An antibody Fv against a Paenibacillus acyl carrier protein

The starting design was an antibody Fv that lay across a helix and a neighbouring loop of the acyl carrier protein from Paenibacillus chitinolyticus. All structures and binding effects described here were computed rather than observed.

Target sequence: MGSEQVAAAVRDILGRIKRLDKPVEPDRNLIEYGYDSMNIMQLIVDLEIHFGIAFPEEQLLTSNFSTIDSIVSLIEAGLNK

Starting design: VH: QVQLQQSDAELVKPGASVKISCKASGYTFNNYQMHWAKQKPEQGLEWIGYIYLSSGDTKYNEKFKGKATLTADKSSSTAYMQLNSLTSEDSAVYFCKRGLVEHWGQGTTLTVSS VL: DIQMTQSPASLSVSVGETVTITCRASENIEGSIAWYQQKQGKSPQLLVYAASTLADGVPSRFSGSGSGTQYSLKINSLQSEDFGSYYCQHLISSPRTFGGGTRLEIK

Backbone model:
Amino acid sequence: MGSEQVAAAVRDILGRIKRLDKPVEPDRNLIEYGYDSMNIMQLIVDLEIHFGIAFPEEQLLTSNFSTIDSIVSLIEAGLNK
Amino acid sequence: QVQLQQSDAELVKPGASVKISCKASGYTFNNYQMHWAKQKPEQGLEWIGYIYLSSGDTKYNEKFKGKATLTADKSSSTAYMQLNSLTSEDSAVYFCKRGLVEHWGQGTTLTVSS
Amino acid sequence: DIQMTQSPASLSVSVGETVTITCRASENIEGSIAWYQQKQGKSPQLLVYAASTLADGVPSRFSGSGSGTQYSLKINSLQSEDFGSYYCQHLISSPRTFGGGTRLEIK
Repeated sequence: MGSEQVAAAVRDILGRIKRLDKPVEPDRNLIEYGYDSMNIMQLIVDLEIHFGIAFPEEQLLTSNFSTIDSIVSLIEAGLNK
Repeated sequence: QVQLQQSDAELVKPGASVKISCKASGYTFNNYQMHWAKQKPEQGLEWIGYIYLSSGDTKYNEKFKGKATLTADKSSSTAYMQLNSLTSEDSAVYFCKRGLVEHWGQGTTLTVSS
Repeated sequence: DIQMTQSPASLSVSVGETVTITCRASENIEGSIAWYQQKQGKSPQLLVYAASTLADGVPSRFSGSGSGTQYSLKINSLQSEDFGSYYCQHLISSPRTFGGGTRLEIK
């Protein structure tokens, strides 16, 4: 699965968690779009289910899921293990 | 759909060791954690630890270090928990669970009896 | 280690009543909490994660809420199939401790 396909799935999941007025820029912090810590926890669980992966415990900080770019990188690392 | 099948109930004597298995099916190749929990009647659930099936890396609740040893065989998608130096306090139902929140195995009842 | 204090330990209620179960974490868990239902002789099943997100297939009479250190599971208009035990669990770090449980019994 390529990075563009991963990013598309991430955007779809983000949109299901919270209605958005504009697309999320890939390097902008999700906090700027109104995602709070509970939204990020939901995102983490939903990503694990969707991609069939488990994020290492040291990565389960909300700061590690702050941008689409960082989320895509974490997913790609999990898929390649 | 992910299914977790645990090994059958065990009846063992104090001082023995036992190895409980948890086989995952319906999703065969990923990097996920298998968690384990203990449930004694009327004492609720206790988290034991987890293992990454792909790497074998583990994390333990300090309470269970030395009591429990978690291993995995990634080729068969099977996680194992060995319990050592058994006492009556180890009599419980033991569950495996995949990932953060779901899926749970059916439980394995361990009875330690003299 | 983060302790989860769950209350009440047991509750006798009638079908149709509204029930609230609470968990207090010893430190901020940032909504990283799950709620499970366990029927007699069965394994736990997920009801709610991320404090307020219902798991797929869970009836809408269940709801989760809270933030920081205080969290609740609410069951509106209790049904006969809702009797059993309920547990919270925090997911923020190891050890991922459970609350002591709540046994929900028919009155």

Numbering is sequential along each chain. Binder residues are marked VH or VL, and unmarked residues belong to the target.

VL covered the helix from S37 to D46, with framework residue VL Y49 resting on Q42 and V45 and hydrogen bonding to D46. VH L100 met E48 farther along, while VH N31 and VH Y52 bonded to the loop backbone at A54 and F55. Both chains converged on E57, which took hydrogen bonds from VH Y50 and VL S94 and formed a salt bridge with VL R96. Each trial was compared with the baseline, the best design up to that point.

Trial 1, VL G31F in CDR-L1, gave a better predicted binder and became the baseline. The glycine had only grazed M38 and M41, whereas the phenylalanine lay against S37 and M38. Covering the methionine with a nonpolar ring probably outweighed the loss of its contact with VL A51.

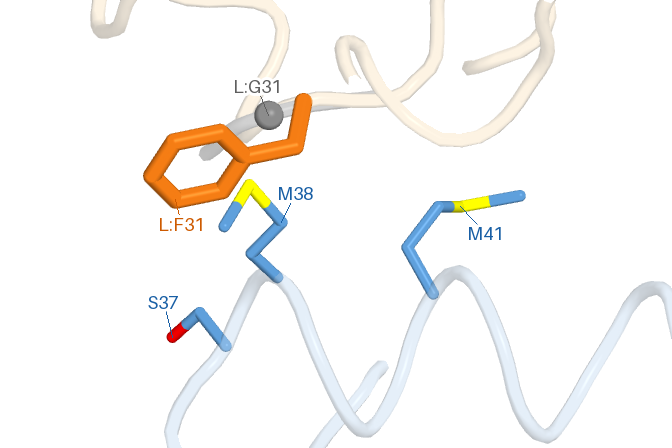
VL G31F is shown with the old residue in gray, the new one in orange, and target S37, M38 and M41 in blue. Only one of the repeated predictions is pictured each time, with dashes for its possible hydrogen bonds; only those that persist from model to model count as bonds in the text.

Trial 2, VH F29S/VL I92F, was superior by the score, and both mutations were kept. The CDR-H1 serine merely brushed G52 and I53, and neither CDR-L3 side chain held a steady contact. Elsewhere, VH N31 shifted its packing from I53 toward K81, and VL F31 reached M41. The benefit may have been indirect and could not be assigned to either mutation.

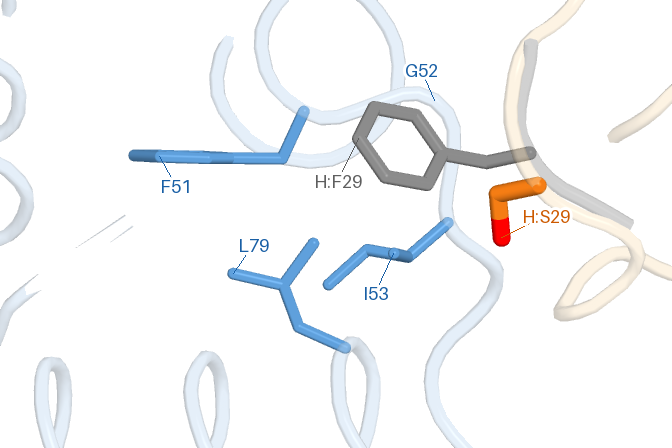
VH F29S is shown with target F51, G52, I53 and L79.

Trial 3, VL S93T/S94G in CDR-L3, was predicted to weaken binding and was dropped. VL position 93 stayed marginal. Glycine at VL 94 kept the backbone hydrogen bond to E57 but lacked the hydroxyl that had also bonded to it. VH Y50 let go of E57 too, and VL F31 left M41. A less well satisfied carboxylate was a plausible cause.

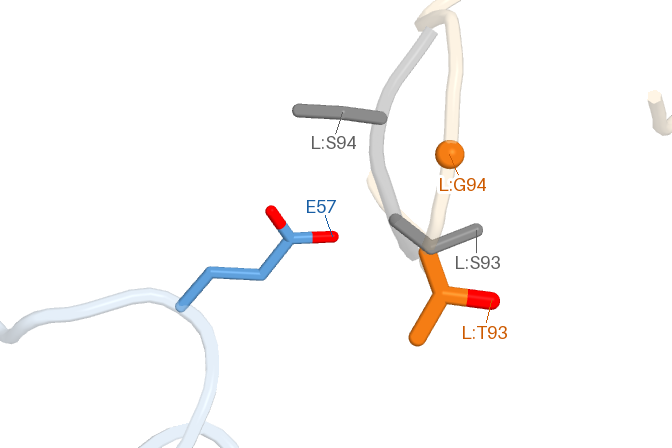
VL S93T/S94G is shown with target E57.

Trial 4, VH Y32F/V101F, produced a far poorer predicted binder and was discarded. In CDR-H3, the new ring pressed on V45, which the valine had only skimmed, while the CDR-H1 residue remained peripheral. However, VH Y50 lost its bond to E57 and VH Y52 its packing on A54, suggesting that the pair disturbed the fit along the target loop.

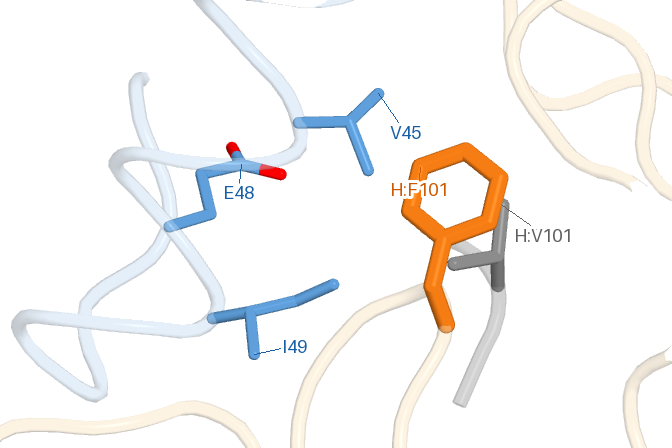
VH V101F is shown with target V45, E48 and I49.

Trial 5, VL R96Y in CDR-L3, was predicted to weaken binding greatly and was rejected. The salt bridge to E57 gave way to a glancing contact, and packing was lost between VH L100 and E48 and between VL F31 and M41. A neutral ring apparently could not replace a positive charge opposite the glutamate.

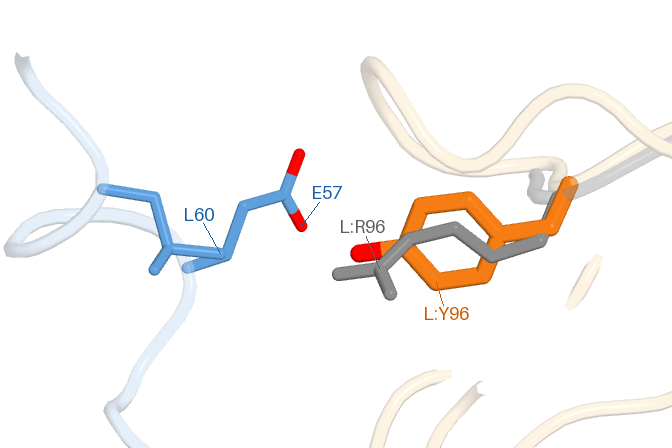
VL R96Y is shown with target E57 and L60.

Trial 6, VH E102I/VL S32T, was far inferior by the score and was set aside. In the baseline, VH E102 of CDR-H3 lay against I49, and VL S32 of CDR-L1 against M41. The variant could not be placed reliably on the target, so its contacts offered no explanation.

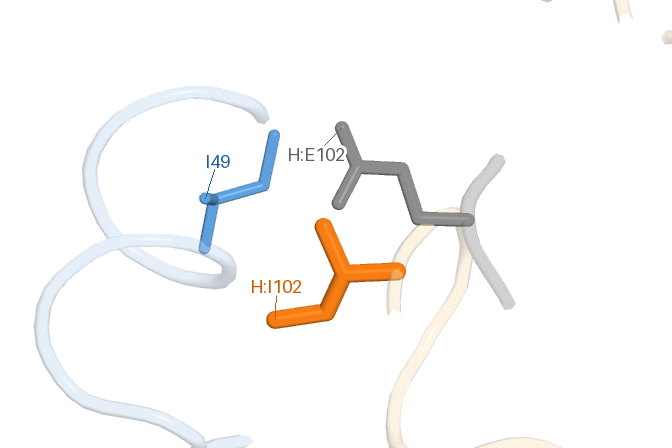
VH E102I is shown with target I49.

Trial 7, VH Y50F in CDR-H2, gave a poorer predicted binder and was not kept. Removing just the hydroxyl abolished the hydrogen bond to E57 and left the ring scarcely in contact. With no other contact changed, that bond appeared valuable in its own right.

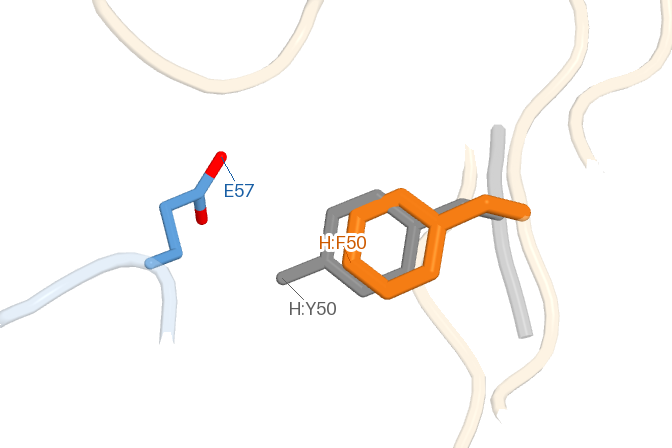
VH Y50F is shown with target E57.

Trial 8, VH E102A/VL S32G, was predicted to strengthen binding and became the baseline. The smaller residues gave up their respective contacts with I49 and M41, but VL F92, previously unengaged, settled against M41, I44 and L60. Trimming side chains may have let the ring reach this hydrophobic patch. That would also fit the poor result with beta-branched residues in trial 6, although neither position was tested alone.

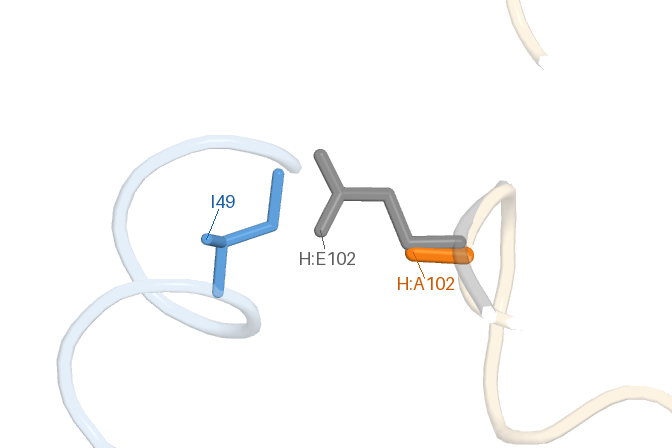
VH E102A is shown with target I49.

Trial 9, VH N31G in CDR-H1, left predicted binding about the same, and the baseline stood. The asparagine's hydrogen bond to the G78 backbone and its packing on G78 and K81 disappeared, while the backbone bond to A54, which needed no side chain, survived. New bonds from VH S29 to the G52 backbone and from VH Y52 to the F55 backbone may have compensated.

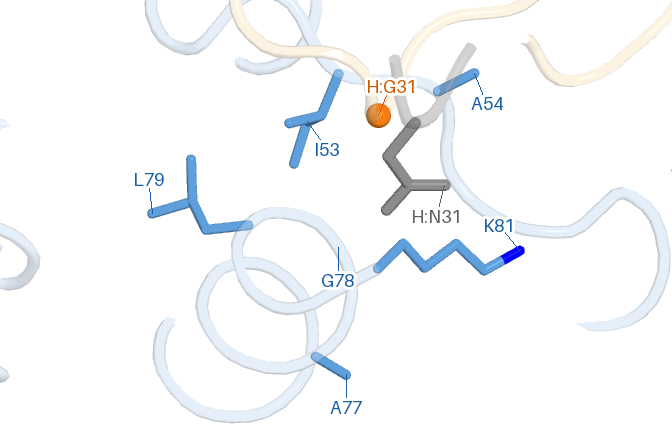
VH N31G is shown with target I53, A54, A77, G78, L79 and K81.

Trial 10, VH Q33W/VL F31G, yielded a much poorer predicted binder and was abandoned. The CDR-H1 glutamine had rested on A54, whereas the tryptophan spread over F55, P56 and E57. VH Y52 lost its packing on A54, as did VH N31 on G78, and the glycine surrendered the ring's hold on S37, M38 and M41. Crowding at the loop, lost cover on the helix, or both could have been responsible.

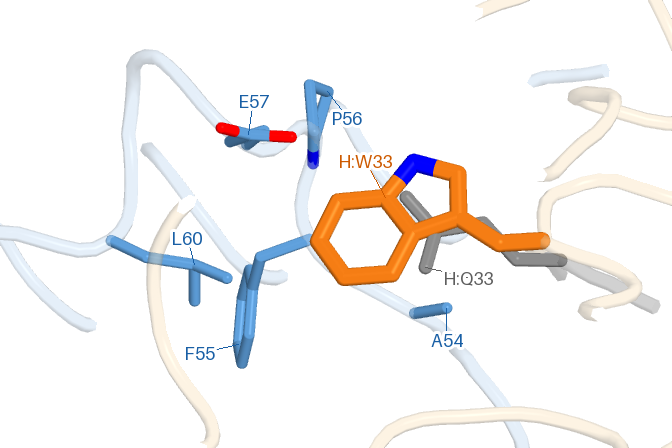
VH Q33W is shown with target A54, F55, P56, E57 and L60.

Trial 11, VH Q33I, was superior by the score and was carried forward. Isoleucine sat on A54 as glutamine had, but VH Y52 moved its hydrogen bond from the A54 backbone to that of F55 and gained packing on F55 and P56. A compact nonpolar residue probably suited the alanine's methyl group and helped seat the tyrosine.

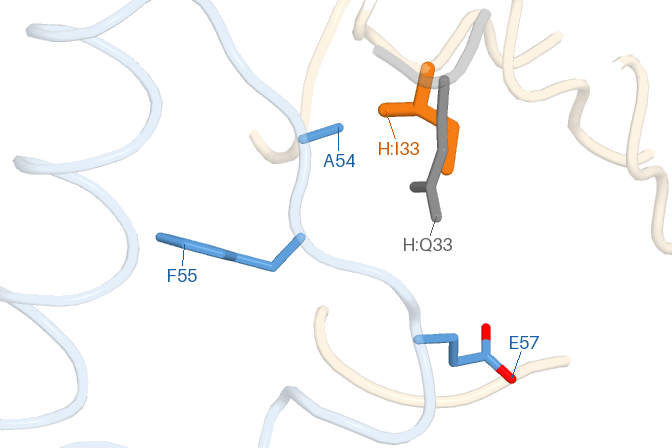
VH Q33I is shown with target A54, F55 and E57.

Trial 12, VL F31G/R96Y, gave a design expected to be a much weaker binder, and it was rejected. The tyrosine hydrogen bonded to E57 this time, but the salt bridge was again gone. The glycine left the helix near M38 thinly covered, VH L100 came away from V45 and E48, and VL F92 left M41. The result echoed trial 5, though two changes were now involved.

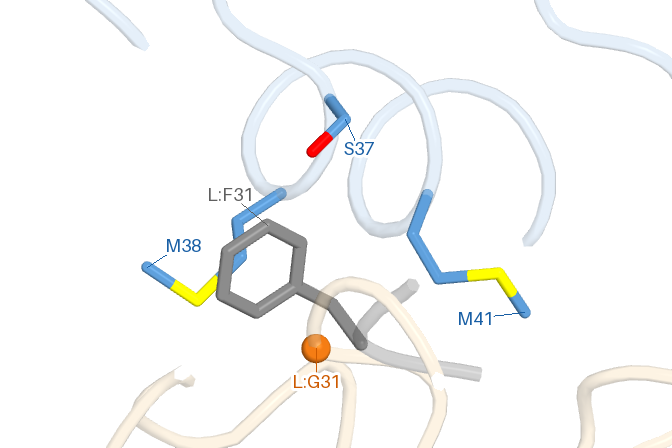
VL F31G is shown with target S37, M38 and M41.

Trial 13, VH S54R/VL R96K, was about level by the score and was not adopted. Lysine preserved the salt bridge to E57, suggesting that charge mattered more than arginine's particular shape. In CDR-H2, where serine had hardly reached K81, arginine lay against it and bonded to the backbones of A77, G78 and N80. Those gains may have been offset as VH N31 left K81 and both VH L100 and VL F92 left V45.

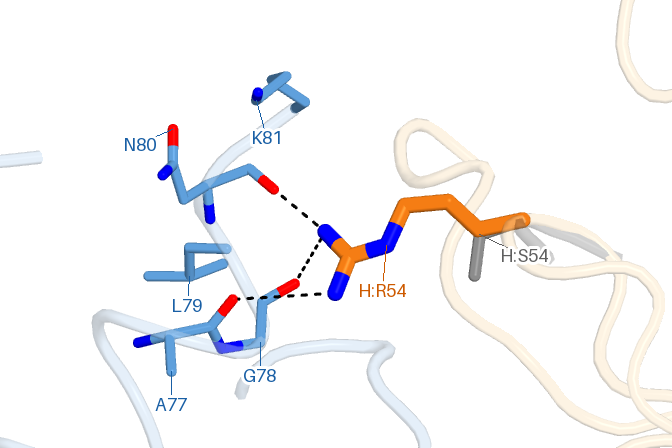
VH S54R is shown with target A77, G78, L79, N80 and K81.

Trial 14, VH Y50H/VL S94Q, was predicted to weaken binding sharply and was dropped. The shorter histidine did not reproduce the tyrosine's bond to E57, and the glutamine bonded to E57 through its side chain but no longer through its backbone. A baseline salt bridge from VH K59 to E57 also vanished, along with VH Y52's packing on F55 and P56. Together, the mutations seemed to unravel the network around the glutamate.

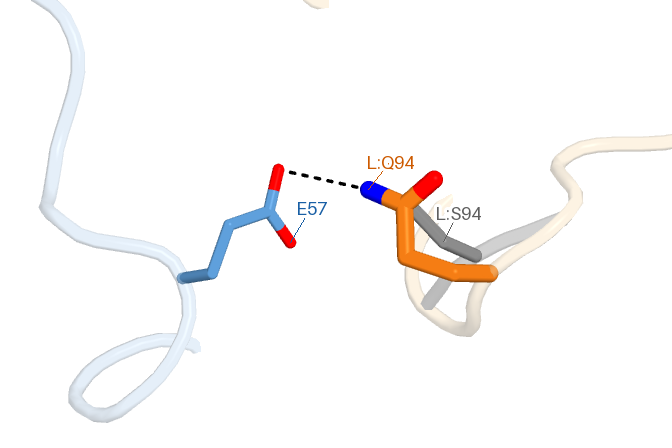
VL S94Q is shown with target E57.

Trial 15, VL F31G alone, gave a comparable predicted binder, so the baseline kept its phenylalanine. Packing on S37, M38 and M41 faded, while VH S29 gained packing and a hydrogen bond at G52. The ring that helped in trial 1 now seemed dispensable, perhaps because VL F92 had come to grip the same helix. This pointed to VL R96Y as the main liability in trial 12 and, less directly, to VH Q33W in trial 10.

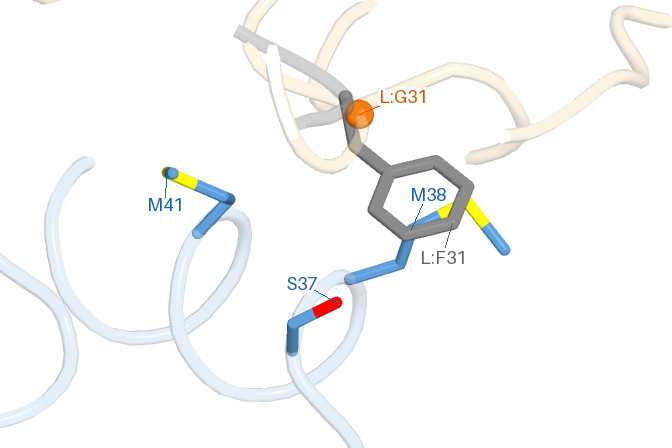
VL F31G is shown with target S37, M38 and M41.

Trial 16, VH N31R/VL Y49V, was far inferior by the score and was discarded. The arginine kept the backbone bond to A54 and traded contacts with G78 and K81 for I53 and L79. The valine reached only V45, forfeiting the tyrosine's packing on Q42 and D46 and its bond to D46. VH Y50 and VH Y52 also lost packing, although VH S29 gained a bond to the G52 backbone. Losing the framework tyrosine was a plausible cause, but it was not isolated.

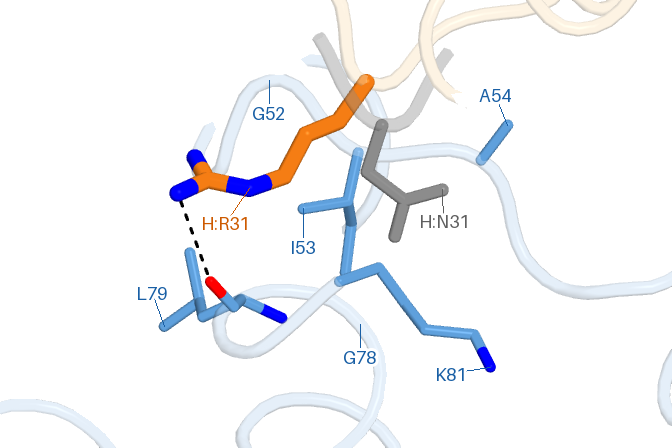
VH N31R is shown with target G52, I53, A54, G78, L79 and K81.

Trial 17, VH L100F in CDR-H3, gave a poorer predicted binder and was not retained. The ring kept the leucine's contacts with V45 and E48 and added I44 and L60, while VL F31 slipped off M41. The contacts did not readily explain the result, though the ring may have crowded a patch already occupied by VL F92.

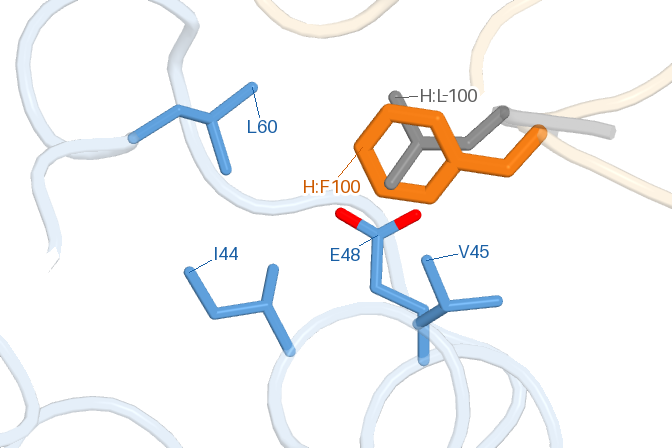
VH L100F is shown with target I44, V45, E48 and L60.

The best design overall came from trial 11 and carried VH F29S/Q33I/E102A and VL G31F/S32G/I92F. It was a far better predicted binder than the start, and its interface was modelled with confidence.

Final design: VH: QVQLQQSDAELVKPGASVKISCKASGYTSNNYIMHWAKQKPEQGLEWIGYIYLSSGDTKYNEKFKGKATLTADKSSSTAYMQLNSLTSEDSAVYFCKRGLVAHWGQGTTLTVSS VL: DIQMTQSPASLSVSVGETVTITCRASENIEFGIAWYQQKQGKSPQLLVYAASTLADGVPSRFSGSGSGTQYSLKINSLQSEDFGSYYCQHLFSSPRTFGGGTRLEIK

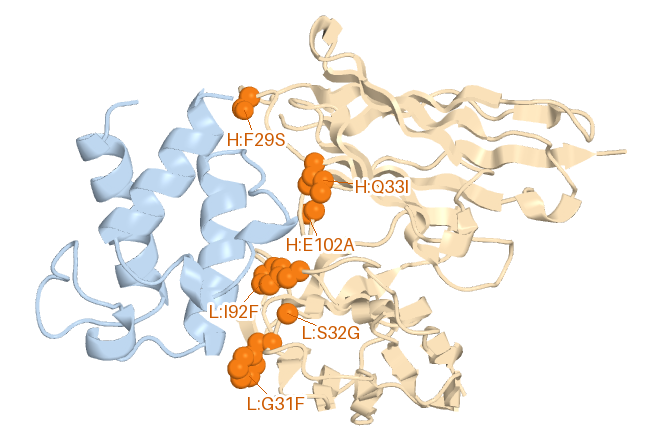
The final complex is shown with the target in pale blue, the binder in pale orange, and side chains that differ from the start as orange spheres.

Above all, the predictions favored a full set of partners for target E57: a positive charge at VL 96, hydroxyls from VH Y50 and VL S94, and a further salt bridge from VH K59. On the helix, they favored VL F92 against M41, I44, V45 and nearby L60, with small residues at VL 32 and VH 102, leucine at VH 100, and VL Y49 spanning Q42 to D46. A ring at VL 31 helped early but later appeared optional. Along the target loop, they favored a compact hydrophobic residue at VH 33 over A54, with VH N31 and VH Y52 bonding to the target backbone.

The predictions disfavored removing charge or hydrogen bonds around E57. Designs with larger aromatics at VH 33, 100 or 101, beta-branched residues at VL 32 and VH 102, or valine at VL 49 also fared worse, though only VH L100F among these was tested alone. Extra contacts near the target's C-terminus brought no evident predicted gain.